# Side-chain changes in a minibinder against a HIT domain-containing protein

The target was a HIT domain-containing protein from Bacteria candidate phyla.

Target sequence: MTEKTIFHRIRDKEIPASIVYEDDEVLAFKDIHPKAPTHLLFIAKKDEDFVPSIDDLTEETAHVPGLLIRKAQKFAQEHGITGYQLKFHVGKGGGQEVFYLHLHFLSEQKLADD

Starting binder sequence: AEPTPEERARYRRQLERLLREHPSLRETIARFFREYGITSEGGLREVFEAAIDIYARFAGQGGSESELIMLIAYLFERHARAYAAR

Here is the predicted structure of the unmutated complex.
């Protein structure tokens, strides 16, 4: 049996997070240990799009990184963020601590207050 | 499922142990309290108790110690924010 990760719990609203964007495909929320003035995590919401890590991509899930990147790109445009980094941490050796694929969005620009 | 009183007590002790053993977690939680202006003993207690209620439900379903530490951080941030918004 596959155990739910903390990001499954955040996706399912079982535990709270500071959500900044959500649609039918993705959820973006603030990293709890931010490394930049804006540090967000983008995750896929659909069960069929779930993959633990970049190292676990299959032909069926290969589109998921692109989905996350595209949503992050649109988020940046909508919020006037003109410079940012996008990162995937791959495996424990790459700094990955939660095995639910997530895209880090980092910018020196701050989000406007809600 | 709602934890029994005995389960809740066990998970409270687990949470307290993780706080004792992980200075970075304590510093993170202190940052949330400073950011949200929570300084009264009553406010600190209320946030702590609210976090335990959710923690006990999640902790019984497993998870690595690293994930439990993240869970604690998320719970404290959310409840501190909710307390400050009142």
């Amino acid at each position: 049996m596959t155990e739910k990760t903390i990001f499954h719990r955040i996706r399912d609203k079982e535990i709270p997070a500071s959500i900044v964007y959500e649609d039918d495909e993705v959820l973006a929320f603030k990293d709890i240990h931010p490394k930049a003035p804006t540090h967000l995590l983008f995750i896929a919401k659909k069960d069929e799009d779930f993959v633990p890590s970049i190292d676990d991509l299959t032909e069926e899930t290969a589109h998921v990184p692109g989905l996350l990147i595209r949503k992050a790109q649109k988020f940046a445009q909508e919020h006037g963020i003109t410079g940012y980094q996008l990162k995937f941490h791959v495996g424990k050796g790459g700094g990955q601590e939660v095995f639910y694929l997530h895209l880090h969005f980092l910018s020196e620009q701050k989000l406007a207050d809600d | 499922a709602e934890p029994t009183p005995e389960e809740r007590a066990r998970y409270r002790r687990q949470l307290e142990r993780l706080l004792r053993e992980h200075p970075s977690l304590r510093e993170t939680i202190a940052r949330f309290f400073r950011e949200y202006g929570i300084t009264s003993e009553g406010g600190l207690r209320e946030v702590f108790e609210a976090a335990i209620d959710i923690y006990a439900r999640f902790a019984g379903q497993g998870g690595s110690e690293s994930e439990l530490i993240m869970l604690i951080a998320y719970l404290f941030e959310r409840h501190a924010r909710a307390y400050a918004a009142r």

All structures were computed, and every statement about binding is a prediction drawn from those models, not a measurement.

## L75S

The first candidate put serine in place of binder L75, a helix 4 leucine that rested on target P16. The mutation was predicted to weaken binding relative to the starting design, which remained the baseline. The modeled pose was uncertain, but serine probably left the nonpolar proline ring less well covered.

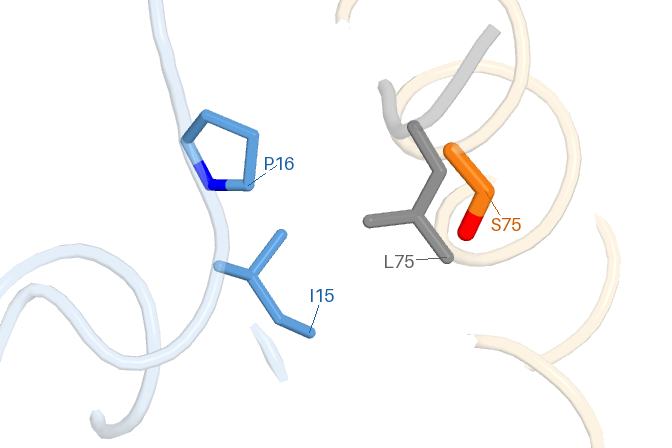
L75S near target I15 and P16, with the old side chain gray, the new one orange and target residues blue. Dashes in these pictures mark polar contacts in a single prediction; only those that persist from model to model count as bonds in the text.

## F58I, Q61R, E67K and L71F

Binder F58 in helix 3 and Q61 in the following loop both touched target R9. In helix 4, E67 hydrogen-bonded to the backbone of target I6, and L71 met target I15. Replacing all four was predicted to weaken binding greatly. No reliable pose emerged. Lysine cannot accept a hydrogen bond as glutamate does, and arginine may have repelled target R9, though neither effect was isolated.

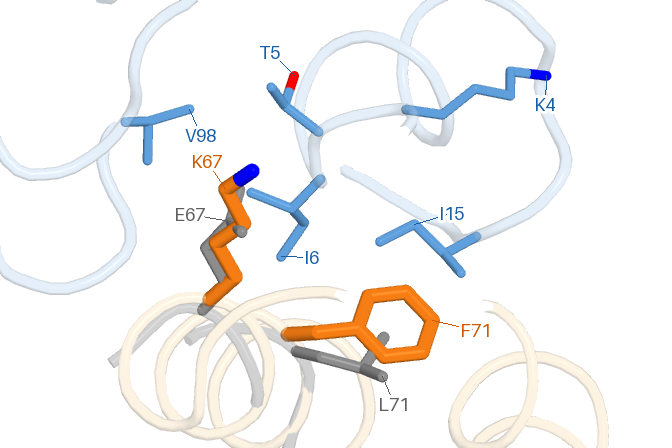
E67K and L71F overlaid on the baseline pose, near target T5, I6, I15 and V98.

## E77Y

Binder E77, which lay against target I32 from helix 4, became tyrosine. Weaker binding was predicted. The new contacts could not be established, although a rigid ring may have fitted poorly where a flexible chain had been.

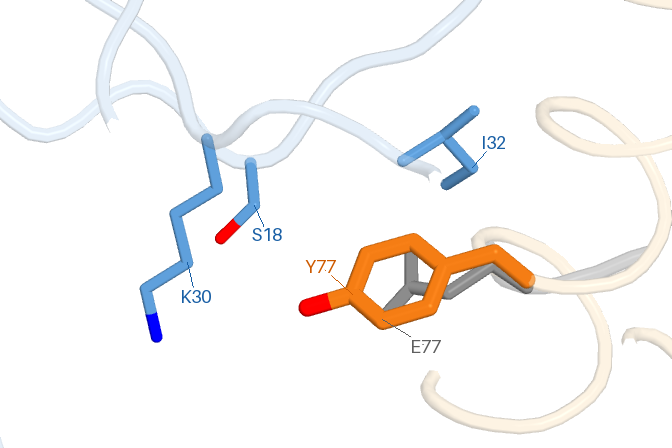
E77Y overlaid on the baseline pose, near target S18, K30 and I32.

## Y74Q

Glutamine replaced binder Y74, whose ring reached from helix 4 in among target I6, I10, A17 and I32. This was predicted to weaken binding sharply. The binder could not be placed with confidence; a smaller, polar side chain presumably failed to fill this hydrophobic site.

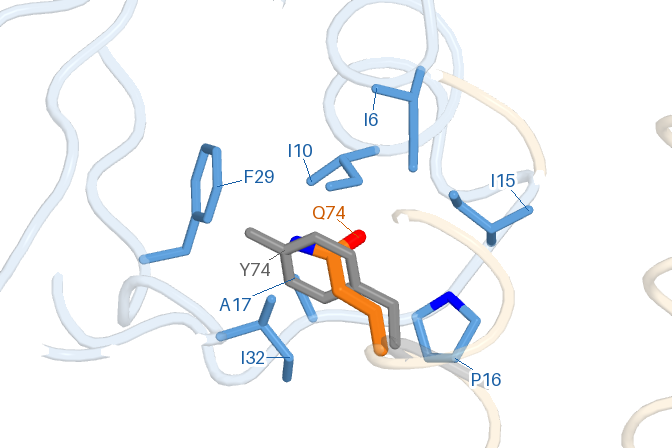
Y74Q overlaid on the baseline pose, among target I6, I10, A17, F29 and I32.

## Q61F, L75M, E77M and R78Y

This candidate altered binder Q61, hydrogen-bonded to target R9, along with L75 and R78 on target P16 and E77 on target I32. Predicted binding was essentially unchanged, and the baseline stayed. F61 only grazed target R9, while M75 added target I15, M77 added target A17 and Y78 kept the proline contact. These gains and others nearby may have offset the lost hydrogen bond.

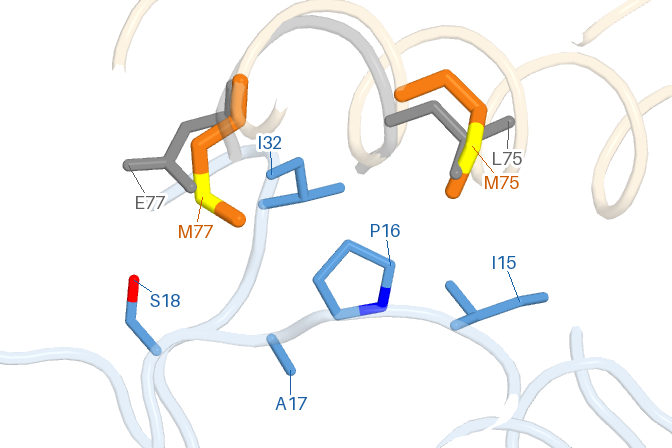
E77M and L75M beside target I15, P16, A17 and I32.

## F32L, I38V, I72D and L75V

Binder F32 in helix 2 touched target I32, and L75 touched target P16, whereas loop residue I38 and helix 4 residue I72 had no steady target partner. Together the mutations were predicted to weaken binding. Without a dependable pose the cause was unclear, though a charge at position 72 might have disturbed the binder's own packing.

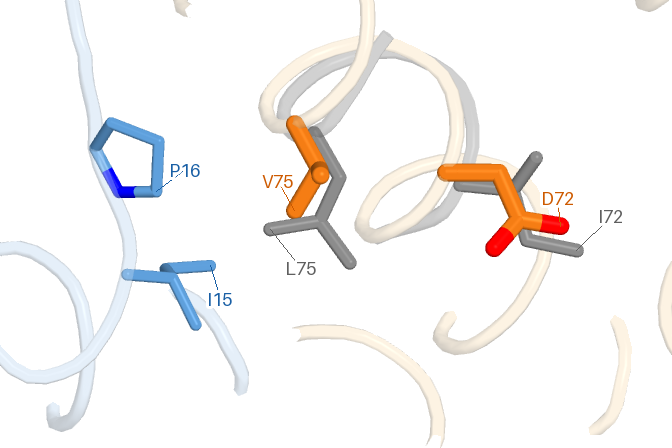
L75V and I72D with target I15 and P16.

## F32E, I54N, Q61D and A73V

Before these mutations, binder F32 and A73 contacted target I32, Q61 engaged target R9, and I54 in helix 3 made no lasting target contact. The set was predicted to weaken binding substantially. Its pose was unresolved. Plausible causes included a charge beside the target isoleucine, crowding by valine and poorer packing within the binder.

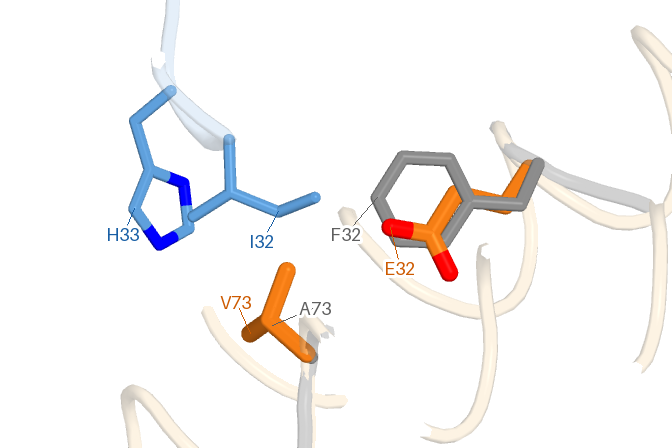
A73V and F32E overlaid on the baseline pose, near target I32 and H33.

## I38V, Q61E, L75S and H79Y

Changes to binder Q61 and L75, the partners of target R9 and P16, came with changes to I38 and helix 4 residue H79, which had no steady target contact. The combination was predicted to weaken binding. It gave no trustworthy pose, but L75S had been unfavorable alone and could have accounted for the result.

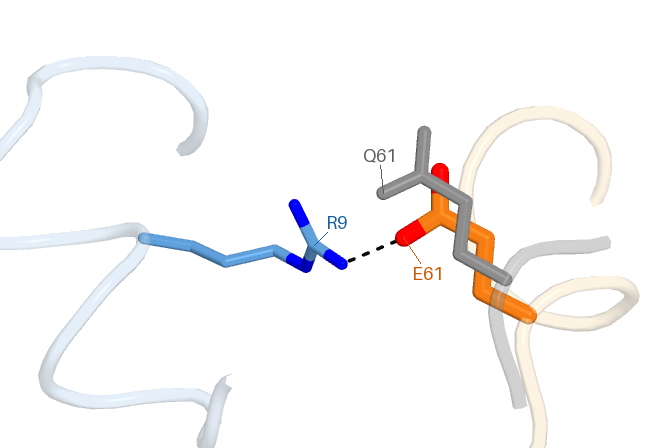
Q61E beside target R9.

## G63F

Phenylalanine replaced binder G63, a loop glycine that only brushed target E3. The mutation was predicted to strengthen binding greatly, and this candidate became the baseline. The ring settled against target T5, I6 and R9, and binder E67 gained close contact with target I6. F63 probably covered surface that glycine had left exposed, and may have sheltered the neighboring backbone hydrogen bond.

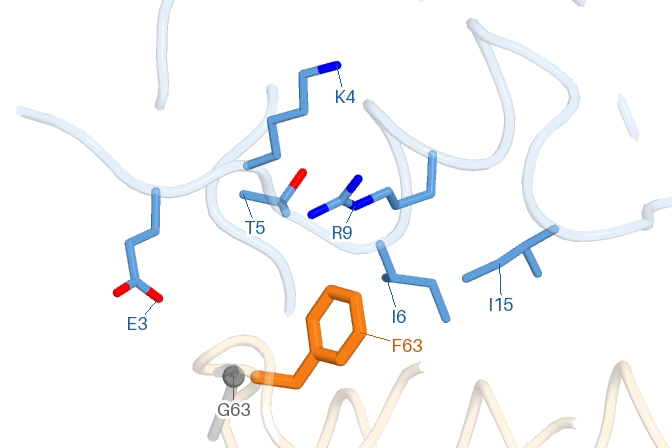
G63F near target E3, T5, I6 and R9.

## F32L, F63D, Y74V and E77D

The next candidate replaced the new binder F63, together with Y74 in its hydrophobic site and F32 and E77 on target I32. Much weaker binding was predicted. The pose was uncertain, but the loss of the rings at 63 and 74 was a likely cause, since single mutations had shown both positions to matter.

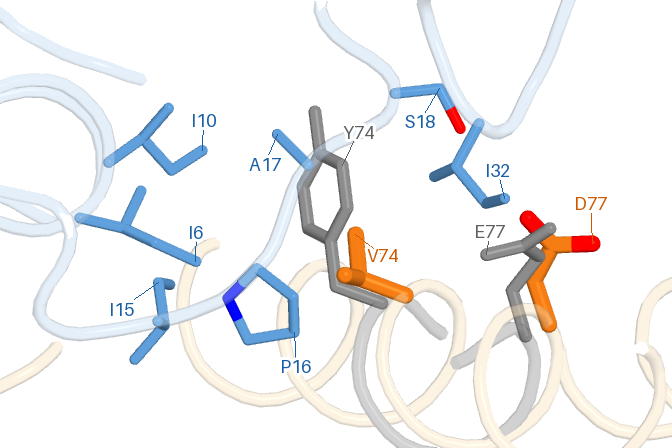
Y74V and E77D near target I6, I10, A17 and I32.

## T28H, F58Y, F63D and L75F

In the baseline, binder T28 in helix 2 hydrogen-bonded to target H33. F58 met target E14 and I15, F63 covered target T5, I6 and R9, and L75 met target P16. Mutating them together was predicted to weaken binding severely. No clear pose resulted. Aspartate at 63 probably forfeited the ring's packing, although the other mutations may have contributed.

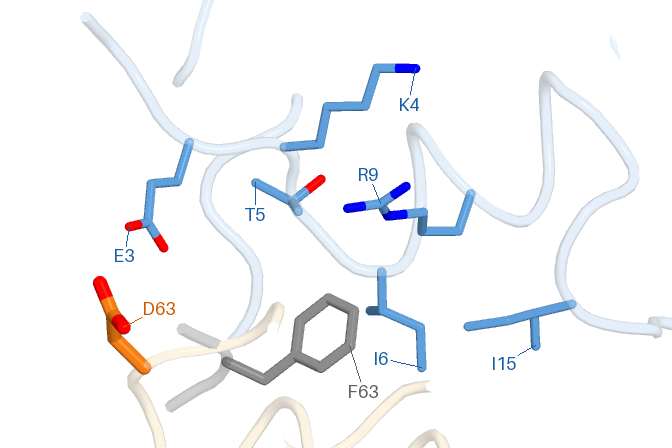
F63D overlaid on the baseline pose, near target T5, I6 and R9.

## E67M

Binder E67, which touched target T5 and I6 and hydrogen-bonded to the latter's backbone, became methionine. This alone was predicted to weaken binding greatly. The new contacts were undetermined. Methionine has a similar reach but no carboxylate, which suggested that the hydrogen bond mattered more than bulk.

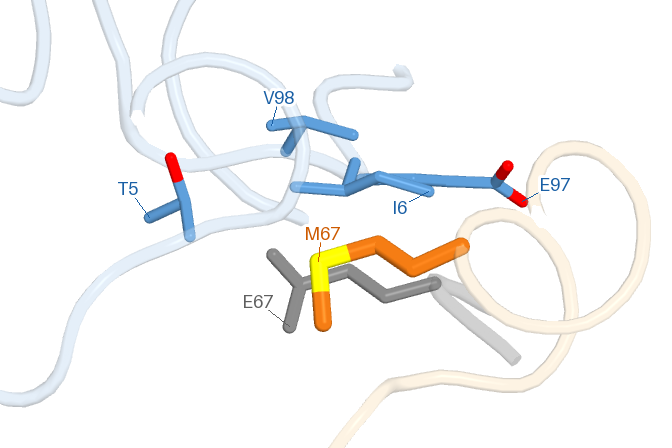
E67M near target T5, I6, E97 and V98.

## R78A

Binder R78, lying on target P16 from helix 4, was shortened to alanine. The change was predicted to strengthen binding and joined the baseline. Alanine still touched the proline, so the contacts did not explain the gain. A methyl group may have provided enough packing without the cost of confining a long, charged chain.

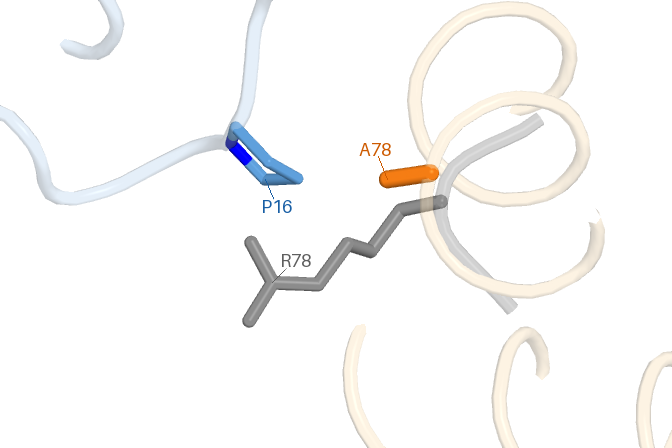
R78A beside target P16.

## L25M, T28S, Q61E and F63M

Binder L25 in helix 2 had no steady target partner, while T28 touched target H33, Q61 hydrogen-bonded to target R9, and F63 covered target T5, I6 and R9. Their replacement was predicted to weaken binding markedly. E61 formed a salt bridge with target R9, but S28 and M63 made only glancing contacts. Binder E67 also lost its hold on target I6, and S66 left target E97. The salt bridge apparently could not make up for these losses.

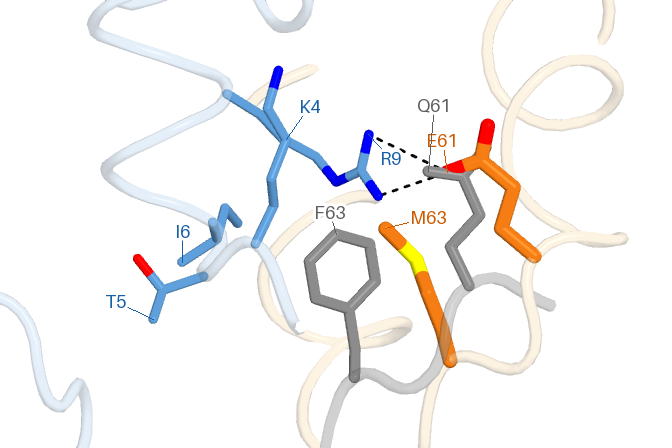
F63M and Q61E near target T5, I6 and R9.

## R31M, E67R, L71F and R81F

Binder R31 in helix 2 and E67 hydrogen-bonded to the backbones of target I32 and I6, respectively. L71 met target I15, and R81 in helix 4 skimmed target A17 and S18. For this candidate, predicted binding was far weaker. The pose was unreliable, but both backbone bonds were probably lost, in keeping with the sensitivity of position 67.

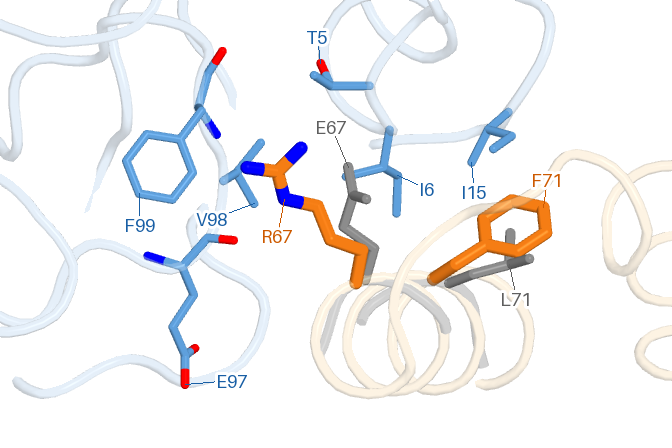
E67R and L71F overlaid on the baseline pose, near target I6, I15, E97 and V98.

## F32L

Binder F32, still against target I32, was now changed to leucine alone. The mutation was predicted to leave binding about the same and was not kept. Leucine scarcely reached the isoleucine, while binder E77 and R81 gained hydrogen bonds to target S18. Either the ring had contributed little or the new bonds compensated.

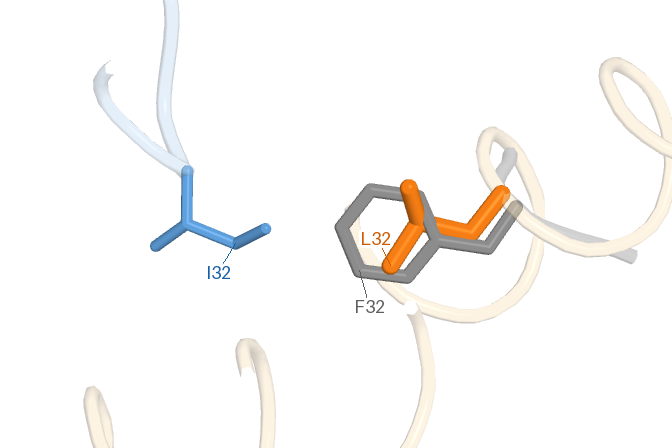
F32L beside target I32.

## F32L, I52F, Q61E and L75S

Binder F32, Q61 and L75 contacted target I32, R9 and P16, respectively, and I52 in helix 3 had no steady target contact. The four mutations were predicted to strengthen binding, and all entered the baseline.

E61 formed a salt bridge with target R9, while L32, F52 and S75 made no lasting target contact. Elsewhere, binder I54 reached target P16, F63 reached target I15, and M70 exchanged target E97 for I6. Coverage of the proline by I54 might explain why L75S, unfavorable in the starting design, was tolerated here. No single mutation could be credited.

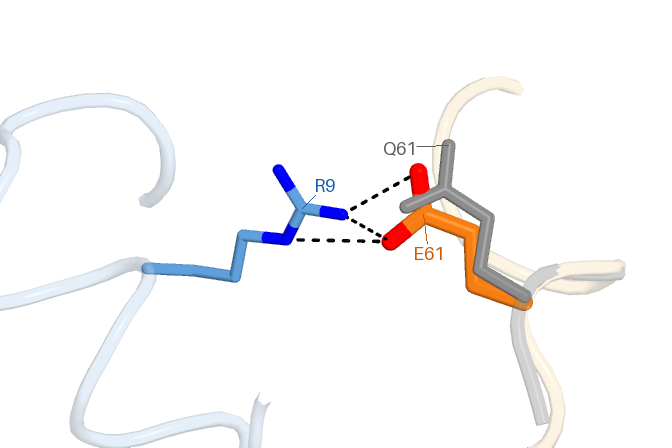
Q61E with target R9.

## E67L

Leucine replaced binder E67, which still touched target T5 and I6 and held its backbone hydrogen bond. Binding was predicted to weaken greatly. L67 only brushed target I6, E97 and V98, and binder F63 lost its packing against target T5, I6 and I15. The glutamate therefore seemed to hold the nearby ring in position as well as making its own bond.

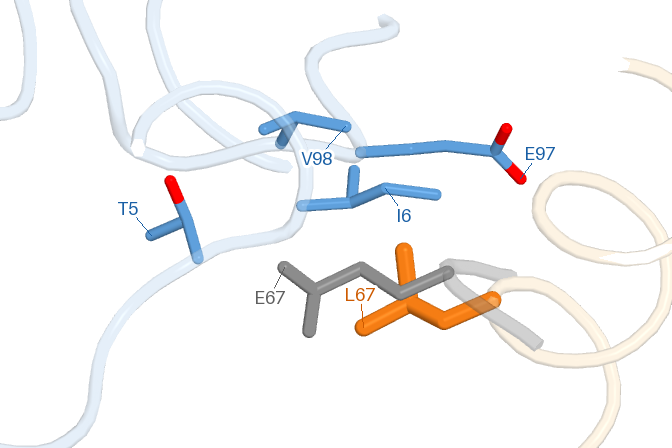
E67L near target T5, I6, E97 and V98.

## F33A

Binder F33, a helix 2 residue with no steady target contact, became alanine. This was predicted to strengthen binding, and the mutation was kept. Alanine had no regular target partner either, so the contacts offered no explanation; an adjustment among the binder's helices was one possibility.

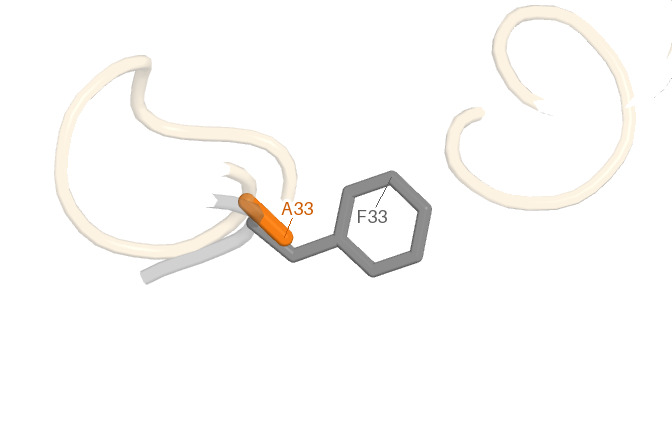
F33A in the binder, with no target residue close enough to be drawn.

## The resulting design

The best design carried F32L, F33A, I52F, Q61E, G63F, L75S and R78A, and was predicted to bind far more strongly than the starting design.

Final binder sequence: AEPTPEERARYRRQLERLLREHPSLRETIARLAREYGITSEGGLREVFEAAFDIYARFAGEGFSESELIMLIAYSFEAHARAYAAR

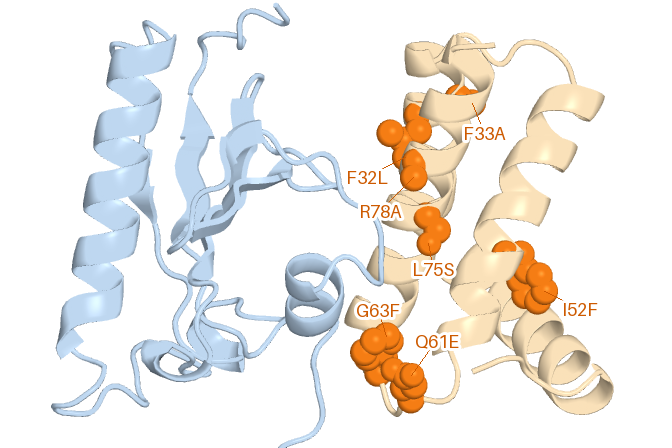
The final complex, with the target pale blue, the binder pale orange and side chains that differ from the start as orange spheres.

## What the predictions favored

The clearest preferences were for phenylalanine at binder position 63, glutamate at 67 and tyrosine at 74. In the confidently modeled final interface, F63 covered target T5, I6 and I15, while E67 hydrogen-bonded to the backbone of target I6. Y74 combined both kinds of recognition, lying against target I10, A17, F29 and I32 and hydrogen-bonding to the backbones of target K30 and I32.

Around them, nonpolar binder residues I54, F58, M70, L71 and A73 covered a surface that included target I6, I15, P16, I32 and V98. Polar contacts joined binder E61 to target R9, T28 to target H33, R31 to the backbone of target I32, and R81 to target S18. None of these binder positions was varied alone, so their individual worth remained uncertain. Alanine was favored over arginine at binder position 78 and over phenylalanine at 33.

The predictions argued against a nonpolar side chain at 67, loss of the ring at 63 or 74, and tyrosine at 77. Serine at 75 was tolerated only in a design where other residues, I54 among them, covered target P16.